Designing a nanobody against Arabidopsis dihydroneopterin aldolase 3

The target is probable dihydroneopterin aldolase 3 from Arabidopsis thaliana. The modelled site combines a helical stretch with neighbouring strands and loops.

Target sequence: MHSSLKTMAPAKLERLCVLSFFLFCATVFGTESLESLPEDKLILRGLKFYGFHGVLPEERELGGLFIVDINLWLSLKKAIESDNLADTVSFADTFRLVKKIVEGPPRNLYETVADDIASEMLETFPKINVIRVKFGKPNPSLVNSTVDFLGAELFRKRNH

Starting nanobody: QLQLQESGPGLVKPSETLSLTCTVSGGSSSSDIYYQSWIRQPPGKGLEWIGHINSKGKTNYNPSLENRVTISVDTSKNQFSLKLSSVTAADTAVYYCARVDYDGGGYTSTVYRGQGTLVTVSS

Predicted complex (target, then binder):
Amino acid sequence: MHSSLKTMAPAKLERLCVLSFFLFCATVFGTESLESLPEDKLILRGLKFYGFHGVLPEERELGGLFIVDINLWLSLKKAIESDNLADTVSFADTFRLVKKIVEGPPRNLYETVADDIASEMLETFPKINVIRVKFGKPNPSLVNSTVDFLGAELFRKRNH
Amino acid sequence: QLQLQESGPGLVKPSETLSLTCTVSGGSSSSDIYYQSWIRQPPGKGLEWIGHINSKGKTNYNPSLENRVTISVDTSKNQFSLKLSSVTAADTAVYYCARVDYDGGGYTSTVYRGQGTLVTVSS
């Protein structure tokens, strides 16, 4: 009788192959699933301010209403665990910063105002990883106007 | 060319309503696309936009004033008006009316502006 053949039973070899296959599948599917989840965000929508931004005479002389939308991507984990305002980005502080910029010195381009907001937010709030800023005019009276909004939208990452 | 003239009381008591009218005269406008605005300049300060009304009657107001301000149009008289309720000394300013006409499919604009009228809020 071949005792060496009996000690390498097919059942042991099959279990080693099955374990190797499961480890491979779990690594591939597990990591891809977790890495595809979007980062948490804070949302400020429809912030309205008065300003004199633009190059047209009426923009500089008469001013007008501007609308700002902001998305802030950051980890909310610590804030959720602590329930503490110090562990997140305050909406009130964010609002005051945006107000200061939009009601501050006029810029020629809406793109420039959007960039000013993004830059100051990233500098002021280290927790923010990515910011989206949309800045422009609601209901402009240009042309036989069916235009609901004219503006610029940009994204900035903390590392530039 | 169009001419704009502000009219209304130069003195208003605190808590009352400031009411101004702008009369638009001088030839016919060639533009179907325009808006009419109120702005003000408090003593020693910069210009402050109050709001506007476009040719279709849509209004936009300065958010700091919007609960106290109404802009309206009387097309039969070629006039538009400002009402600012519950005034205080902080509402003392030179008030200007203005109109912006768009030509050439919106590529160019013309700004018409009144001379301004001082409104003093005093008891």
């Amino acid at each position: 009788m071949h005792s060496s053949l009996k000690t390498m039973a097919p059942a042991k070899l099959e279990r080693l192959c099955v374990l190797s296959f499961f480890l491979f599948c779990a690594t591939v599917f597990g990591t891809e699933s977790l890495e595809s989840l979007p980062e948490d965000k804070l949302i400020l929508r429809g912030l309205k301010f008065y300003g004199f931004h633009g190059v047209l005479p009426e923009e500089r002389e008469l001013g007008g209403l501007f609308i700002v939308d902001i998305n802030l991507w950051l980890s909310l984990k610590k804030a959720i665990e602590s329930d503490n305002l110090a562990d997140t980005v305050s909406f009130a502080d964010t609002f005051r910063l945006v107000k200061k910029i939009v009601e501050g010195p006029p810029r020629n381009l809406y793109e420039t105002v959007a960039d000013d907001i993004a830059s100051e937010m990233l500098e002021t709030f280290p927790k923010i990883n990515v910011i989206r800023v949309k800045f422009g005019k609601p209901n402009p009276s240009l042309v036989n106007s069916t235009v609901d909004f004219l503006g610029a939208e940009l994204f900035r990452k903390r590392n530039h | 060319q169009l001419q704009l003239q502000e009219s209304g009381p130069g003195l208003v008591k605190p808590s009352e309503t400031l009411s101004l009218t702008c009369t638009v005269s001088g030839g016919s406008s060639s533009s179907d696309i325009y808006y009419q605005s109120w702005i003000r300049q408090p003593p020693g300060k910069g210009l402050e936009w109050i709001g506007h009304i476009n040719s279709k009657g849509k209004t936009n107001y300065n958010p700091s004033l919007e609960n106290r301000v109404t802009i309206s149009v009387d097309t039969s008289k070629n006039q538009f008006s400002l009402k600012l309720s519950s005034v205080t000394a902080a509402d003392t300013a030179v008030y200007y009316c203005a109109r912006v006409d768009y030509d050439g499919g919106g590529y160019t604009s013309t700004v018409y502006r009144g001379q301004g009228t001082l409104v003093t809020v005093s008891s």

All structures and binding outcomes here are computed predictions, not measurements. Numbering runs sequentially along each chain, and residues belong to the nanobody unless marked as the target's. Each variant is made from, and compared with, the best design so far.

1. The starting design has no reliable placement on the target, so Tyr102 in CDR3 has no defined contacts. What does Y102R do? Prediction: The variant is a better predicted binder and is carried forward. Arg102 rests against target Leu142 and hydrogen-bonds to its backbone, which may help anchor the nanobody.

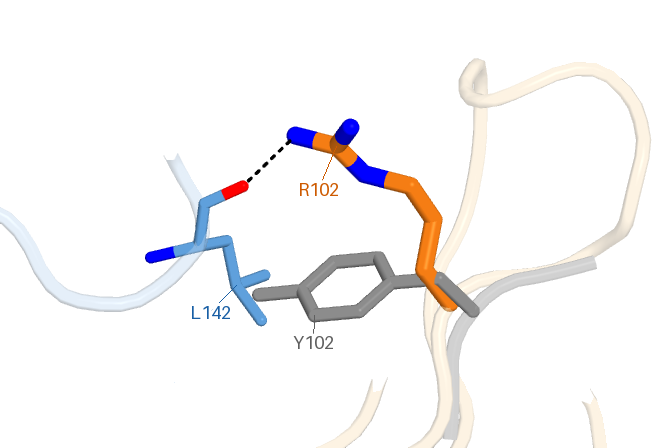
Y102R beside target Leu142, with the old binder overlaid on the new pose, the old side chain gray, the new orange and the target blue. Only one of the repeated predictions is pictured each time, with dashes for its possible hydrogen bonds; a bond that most other predictions lack is treated as absent in the text.

2. Ser29 has no steady contact, Ile33 grazes target Leu142 and Asn144, and Asn60 grazes target Asn139. What follows from S29I, I33N and N60Q? Prediction: A far stronger binder is expected, and all three are kept. Only Gln60 makes steady contact, hydrogen-bonding to the backbone of target Pro138 and Asn139, while framework Leu47 and Glu48 now meet target Phe52 and Tyr50. Glutamine's extra reach may help, though its effect is not isolated.

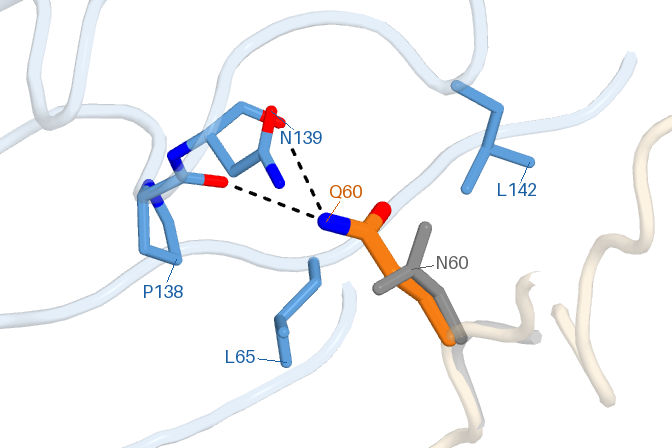
N60Q overlaid near target Leu65, Pro138, Asn139 and Leu142.

3. With Gln60 bonded to that backbone, how does Q60W fare? Prediction: It is a far poorer predicted binder. The pose shifts, and Trp60 only brushes the target around Pro138 and Asn139. The bulky ring probably cannot reproduce the amide's hydrogen bonds.

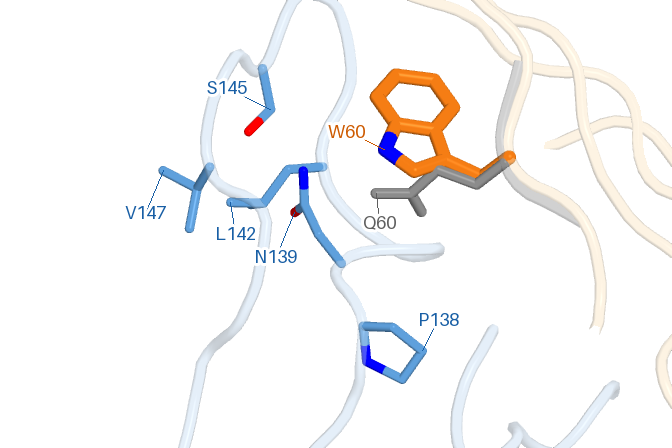
Q60W overlaid near target Pro138, Asn139 and Leu142.

4. Ser37 lightly touches target Leu62. What about S37L? Prediction: Expect a much weaker binder. Leu37 presses against target Leu62, but the pose shifts and Ile39, Glu48 and Trp49 lose contacts. The added bulk may unseat the framework.

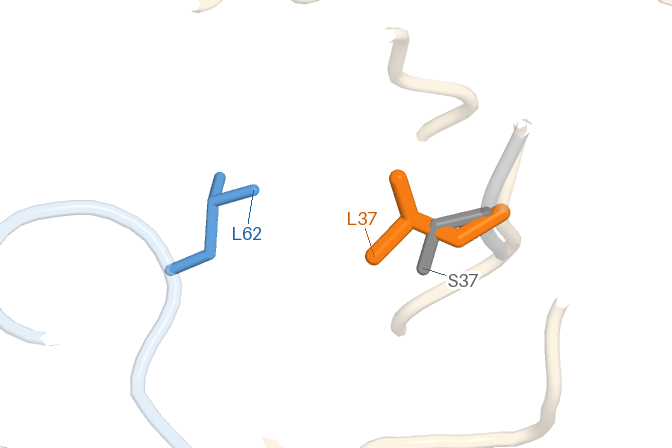
S37L overlaid beside target Leu62.

5. Val111 lies against target Pro57, Glu58, Glu61 and Leu62. What does V111N bring? Prediction: The result is a far poorer predicted binder, with no reliable placement. A polar amide probably suits this helical surface less well than a compact, nonpolar valine.

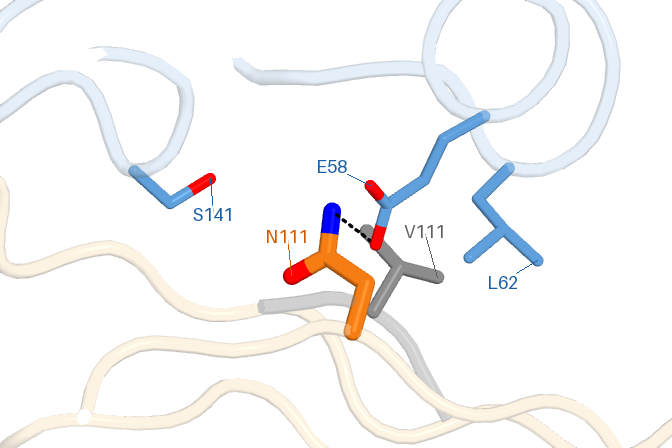
V111N overlaid near target Glu58, Leu62 and Ser141.

6. Thr59 in CDR2 has no consistent target contact. Does T59F matter? Prediction: This variant is expected to be a much weaker binder. The Phe59 backbone hydrogen-bonds to target Ser141, and other contacts appear, so the contacts do not explain the decline.

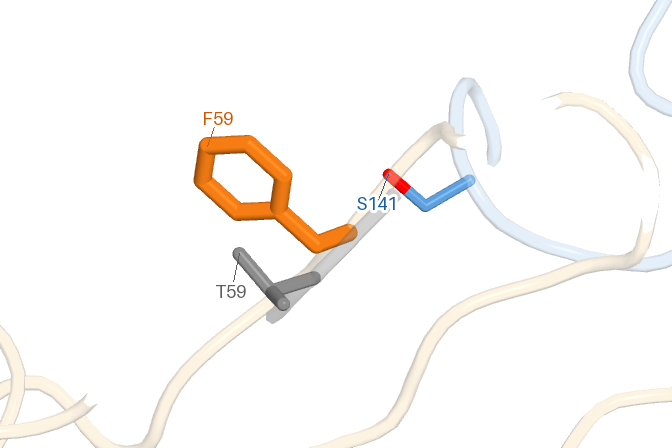
T59F beside target Ser141.

7. Tyr35 rests on target Leu142, Gln60 holds its backbone bonds, and Arg102 now skims target Ser141 and Val143. How do Y35N, Q60W and R102N combine? Prediction: They give a far poorer predicted binder. In a shifted pose, Asn35 makes only glancing contact, Asn102 bonds to the backbone of target Ser141, and Trp60 lies against target Pro138 and Asn139 without hydrogen bonds. Q60W, already costly alone, probably contributes.

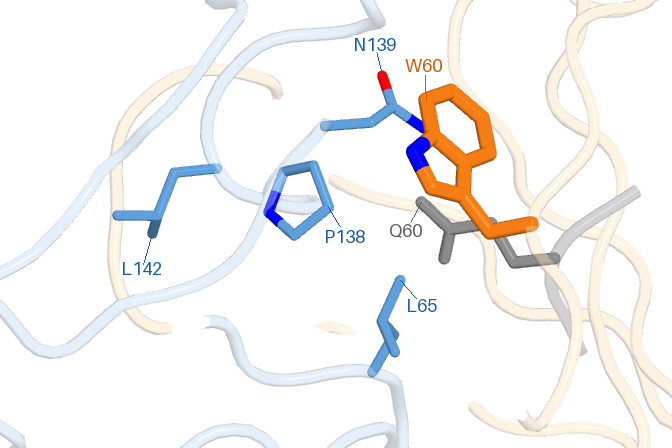
Q60W near target Leu65, Pro138, Asn139 and Leu142.

8. Gly57 in CDR2 makes no steady target contact. What happens with G57R? Prediction: A stronger binder is expected, and this becomes the best design so far. Arg57 has no steady partner on the target either, leaving the gain unexplained.

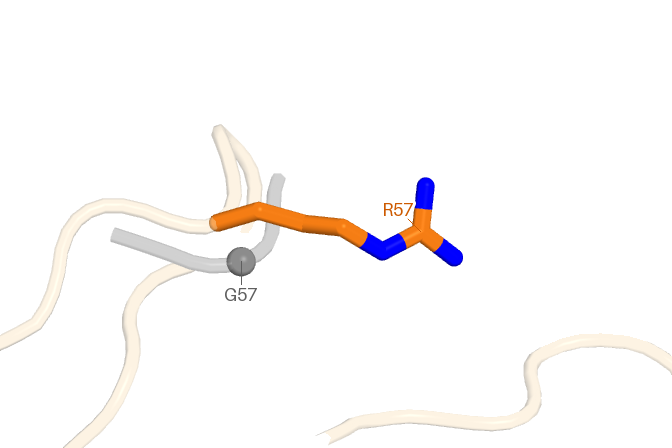
G57R, with no target residue close enough to draw.

9. His52 hydrogen-bonds to target Ser141, Ser55 grazes target Val143, and Val100 rests on target Glu58. What of H52S, S55V and V100R? Prediction: Together they make a far poorer predicted binder. Arg100 forms a salt bridge with target Glu58, but Ser52 only brushes target Leu142 and Val55 has no steady contact. Tyr35 loses contacts and Gln60 its bond to target Pro138, which may outweigh the new charge pair.

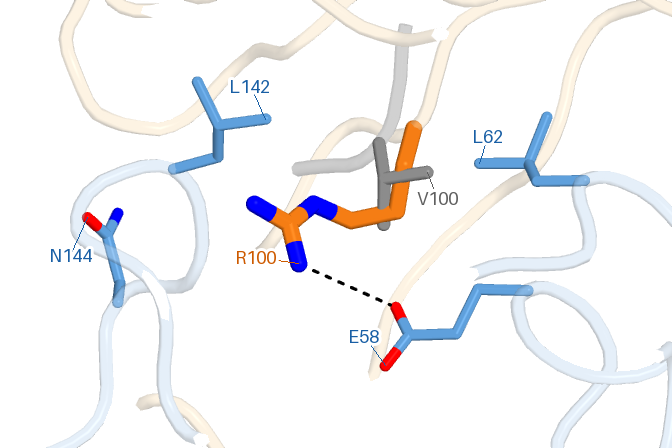
V100R near target Glu58, Leu62, Leu142 and Asn144.

10. Asp103 in CDR3 has no lasting target contact. What does D103P do? Prediction: Expected binding is about the same, and Asp103 stays. Pro103 also lacks steady contact. Tyr34 gains bonds to the backbone of target Leu142 and Val143, perhaps offsetting those lost from His52 to target Ser141 and from Gln60 to target Asn139.

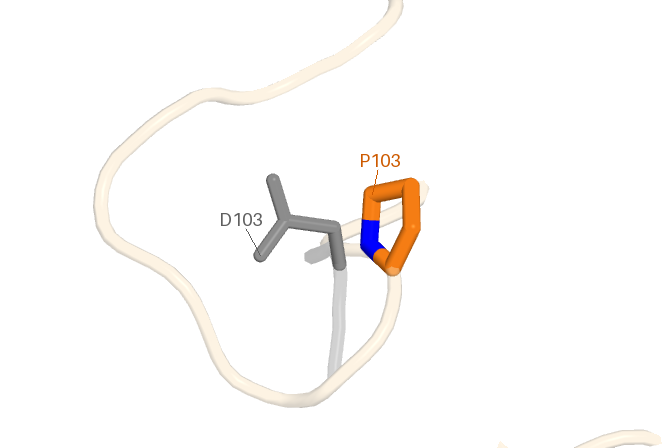
D103P, with no target residue close enough to draw.

11. Ser109 hydrogen-bonds to target Glu58. How does S109K compare? Prediction: It is a poorer predicted binder. Despite its opposite charge, Lys109 finds no steady contact. A short hydroxyl side chain may simply be better placed to meet that carboxylate.

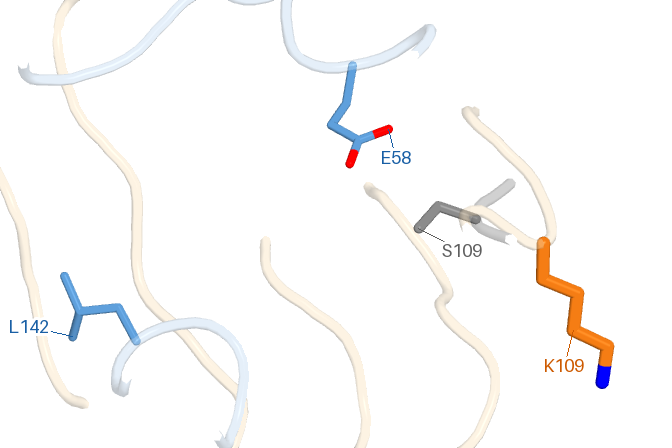
S109K near target Glu58 and Leu142.

12. Asn54 bonds to the backbone of target Ser141 and leans on target Val143. What comes of N54Q? Prediction: A far weaker binder is expected, and no dependable pose emerges. Both residues carry an amide, so the extra length is the likely problem.

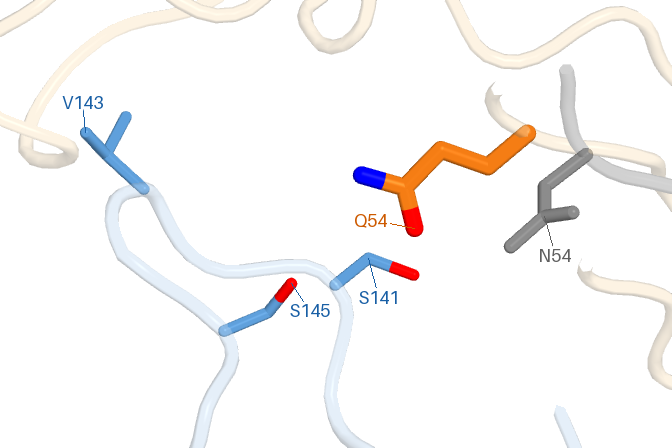
N54Q near target Ser141, Val143 and Ser145.

13. Tyr35 contacts target Glu58, Ser141 and Leu142, His52 bonds to target Ser141, and Tyr61 grazes target Leu65. What about Y35Q, H52L and Y61M? Prediction: The combination is a poorer predicted binder. Gln35 hydrogen-bonds to target Ser141, Leu52 has no steady contact, and Met61 still grazes target Leu65. Losing the broad Tyr35 ring may matter, but this variant cannot separate the causes.

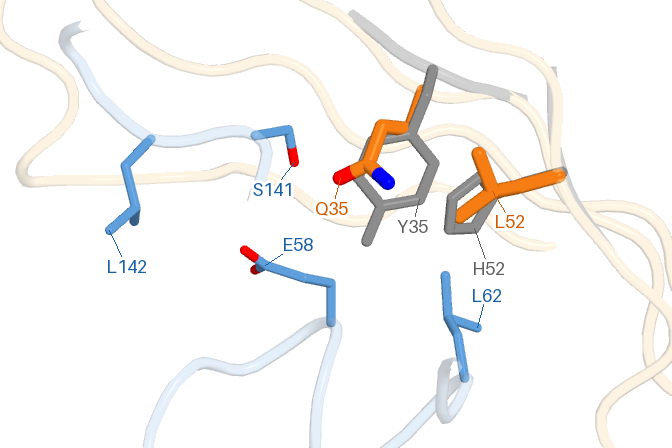
Y35Q and H52L near target Glu58, Leu62, Ser141 and Leu142.

14. Gln60 adds contact with target Leu65 to its backbone bonds, Val100 meets target Glu58, and Arg102 meets target Leu142. What follows Q60N, V100H and R102W? Prediction: This is expected to be a much weaker binder, and it has no reliable placement. A shorter amide at 60 or rings in CDR3 could be responsible.

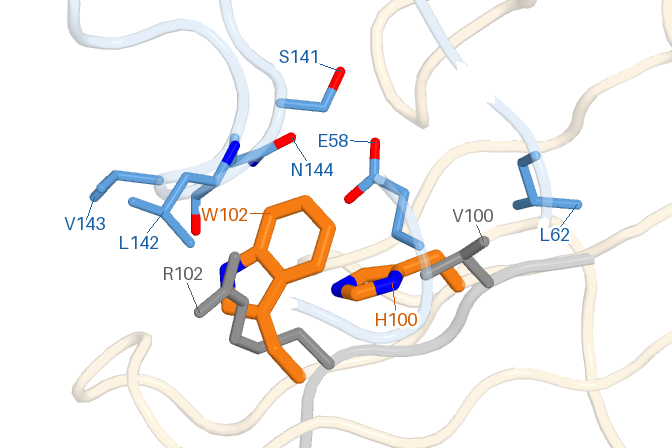
R102W and V100H near target Glu58, Leu62, Ser141 and Leu142.

15. His52 both touches and hydrogen-bonds to target Ser141. What does H52L do alone? Prediction: It is a comparable predicted binder and is not adopted. Leu52 settles against target Leu142, and new bonds from Asn54 and Lys56 to the target backbone may compensate for lost contacts. The decline in variant 13 therefore probably involves its other substitutions.

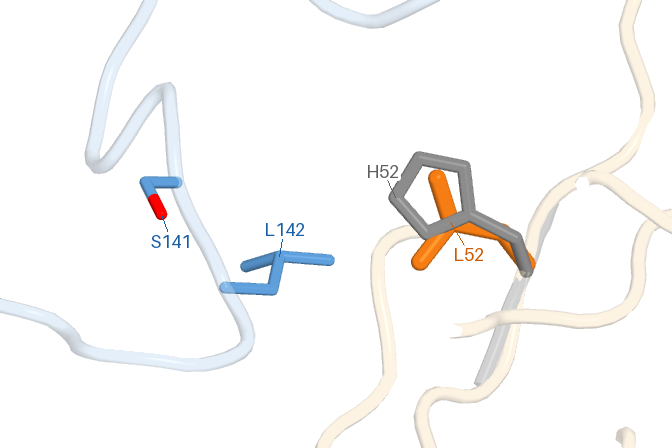
H52L beside target Ser141 and Leu142.

16. Ser55 just reaches target Val143. How does S55L fare? Prediction: Modelled binding is essentially unchanged, and Ser55 stays. Leu55 has no steady contact, while His52 and Asn54 pick up target Leu142 and Gln60 loses its bond to target Asn139. Position 55 seems peripheral.

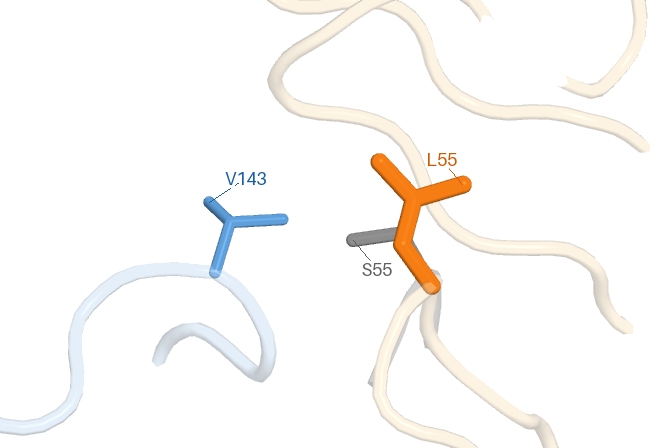
S55L beside target Val143.

17. Ser37 grazes target Leu62, Asn54 engages target Ser141 and Val143, and Arg102 rests on target Leu142. What do S37V, N54H and R102G give? Prediction: They yield a far poorer predicted binder without a dependable pose. Any could contribute, though enlarging residue 37 or 54 is also costly in variants 4 and 12.

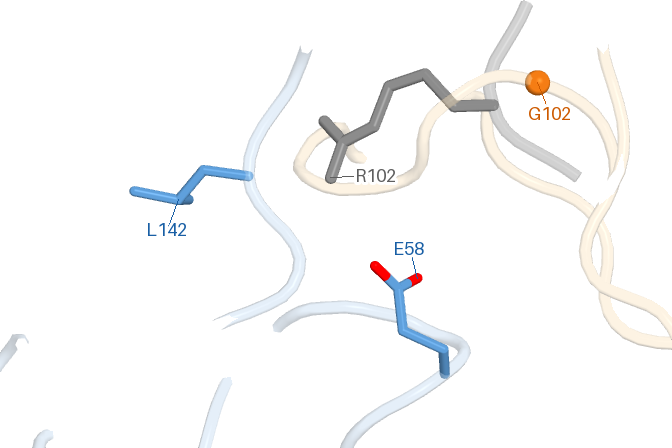
R102G near target Glu58 and Leu142.

18. Gln60 bonds to the backbone of target Pro138 and Asn139, while Val100 and Ser109 meet target Glu58. What about Q60I, V100Y and S109H? Prediction: Expect a far weaker binder, with no reliable placement. Isoleucine's side chain cannot hydrogen-bond, and the new rings may crowd the target helix, but their effects are not separated.

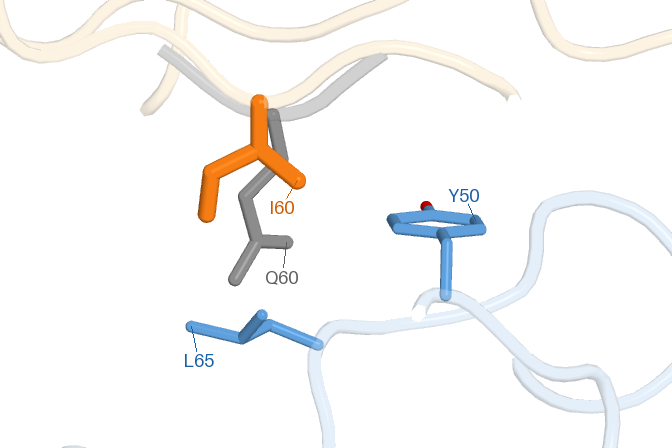
Q60I overlaid near target Tyr50 and Leu65.

The best design overall is variant 8, carrying S29I, I33N, G57R, N60Q and Y102R. It is a far better predicted binder than the start, with a confidently modelled interface.

Final sequence: QLQLQESGPGLVKPSETLSLTCTVSGGSISSDNYYQSWIRQPPGKGLEWIGHINSKRKTQYNPSLENRVTISVDTSKNQFSLKLSSVTAADTAVYYCARVDRDGGGYTSTVYRGQGTLVTVSS

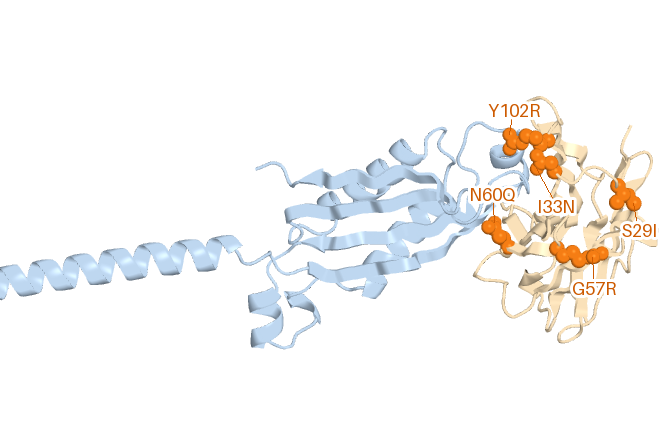
The final complex, with the target pale blue, the binder pale orange and side chains that differ from the start as orange spheres.

What, then, does this target want? Along its stretch from Pro138 to Asn144, the predictions favor amides of suitable length to reach the backbone: Gln60 for target Pro138 and Asn139, and Asn54 for target Ser141. Asn33 also bonds to the backbone of target Val143 in the final model, while Tyr35 and Arg102 lie against target Leu142.

At the target helix, the predictions favor small side chains: nonpolar Val111, the Ser109 hydroxyl for target Glu58, and possibly Val100, which is only changed in combinations. Framework residues, including Ile39, Leu47, Glu48 and Trp49, cover target Tyr50, Phe52 and Leu62 through Leu65. Arg57 is favored and Phe59 disfavored for reasons the contacts do not reveal, and positions 52 and 55 each tolerate leucine.

The predictions argue against added bulk at 37 or 54, tryptophan at 60, lysine at 109 and asparagine at 111. A new contact, even a salt bridge, needs weighing against what the rest of the interface gives up.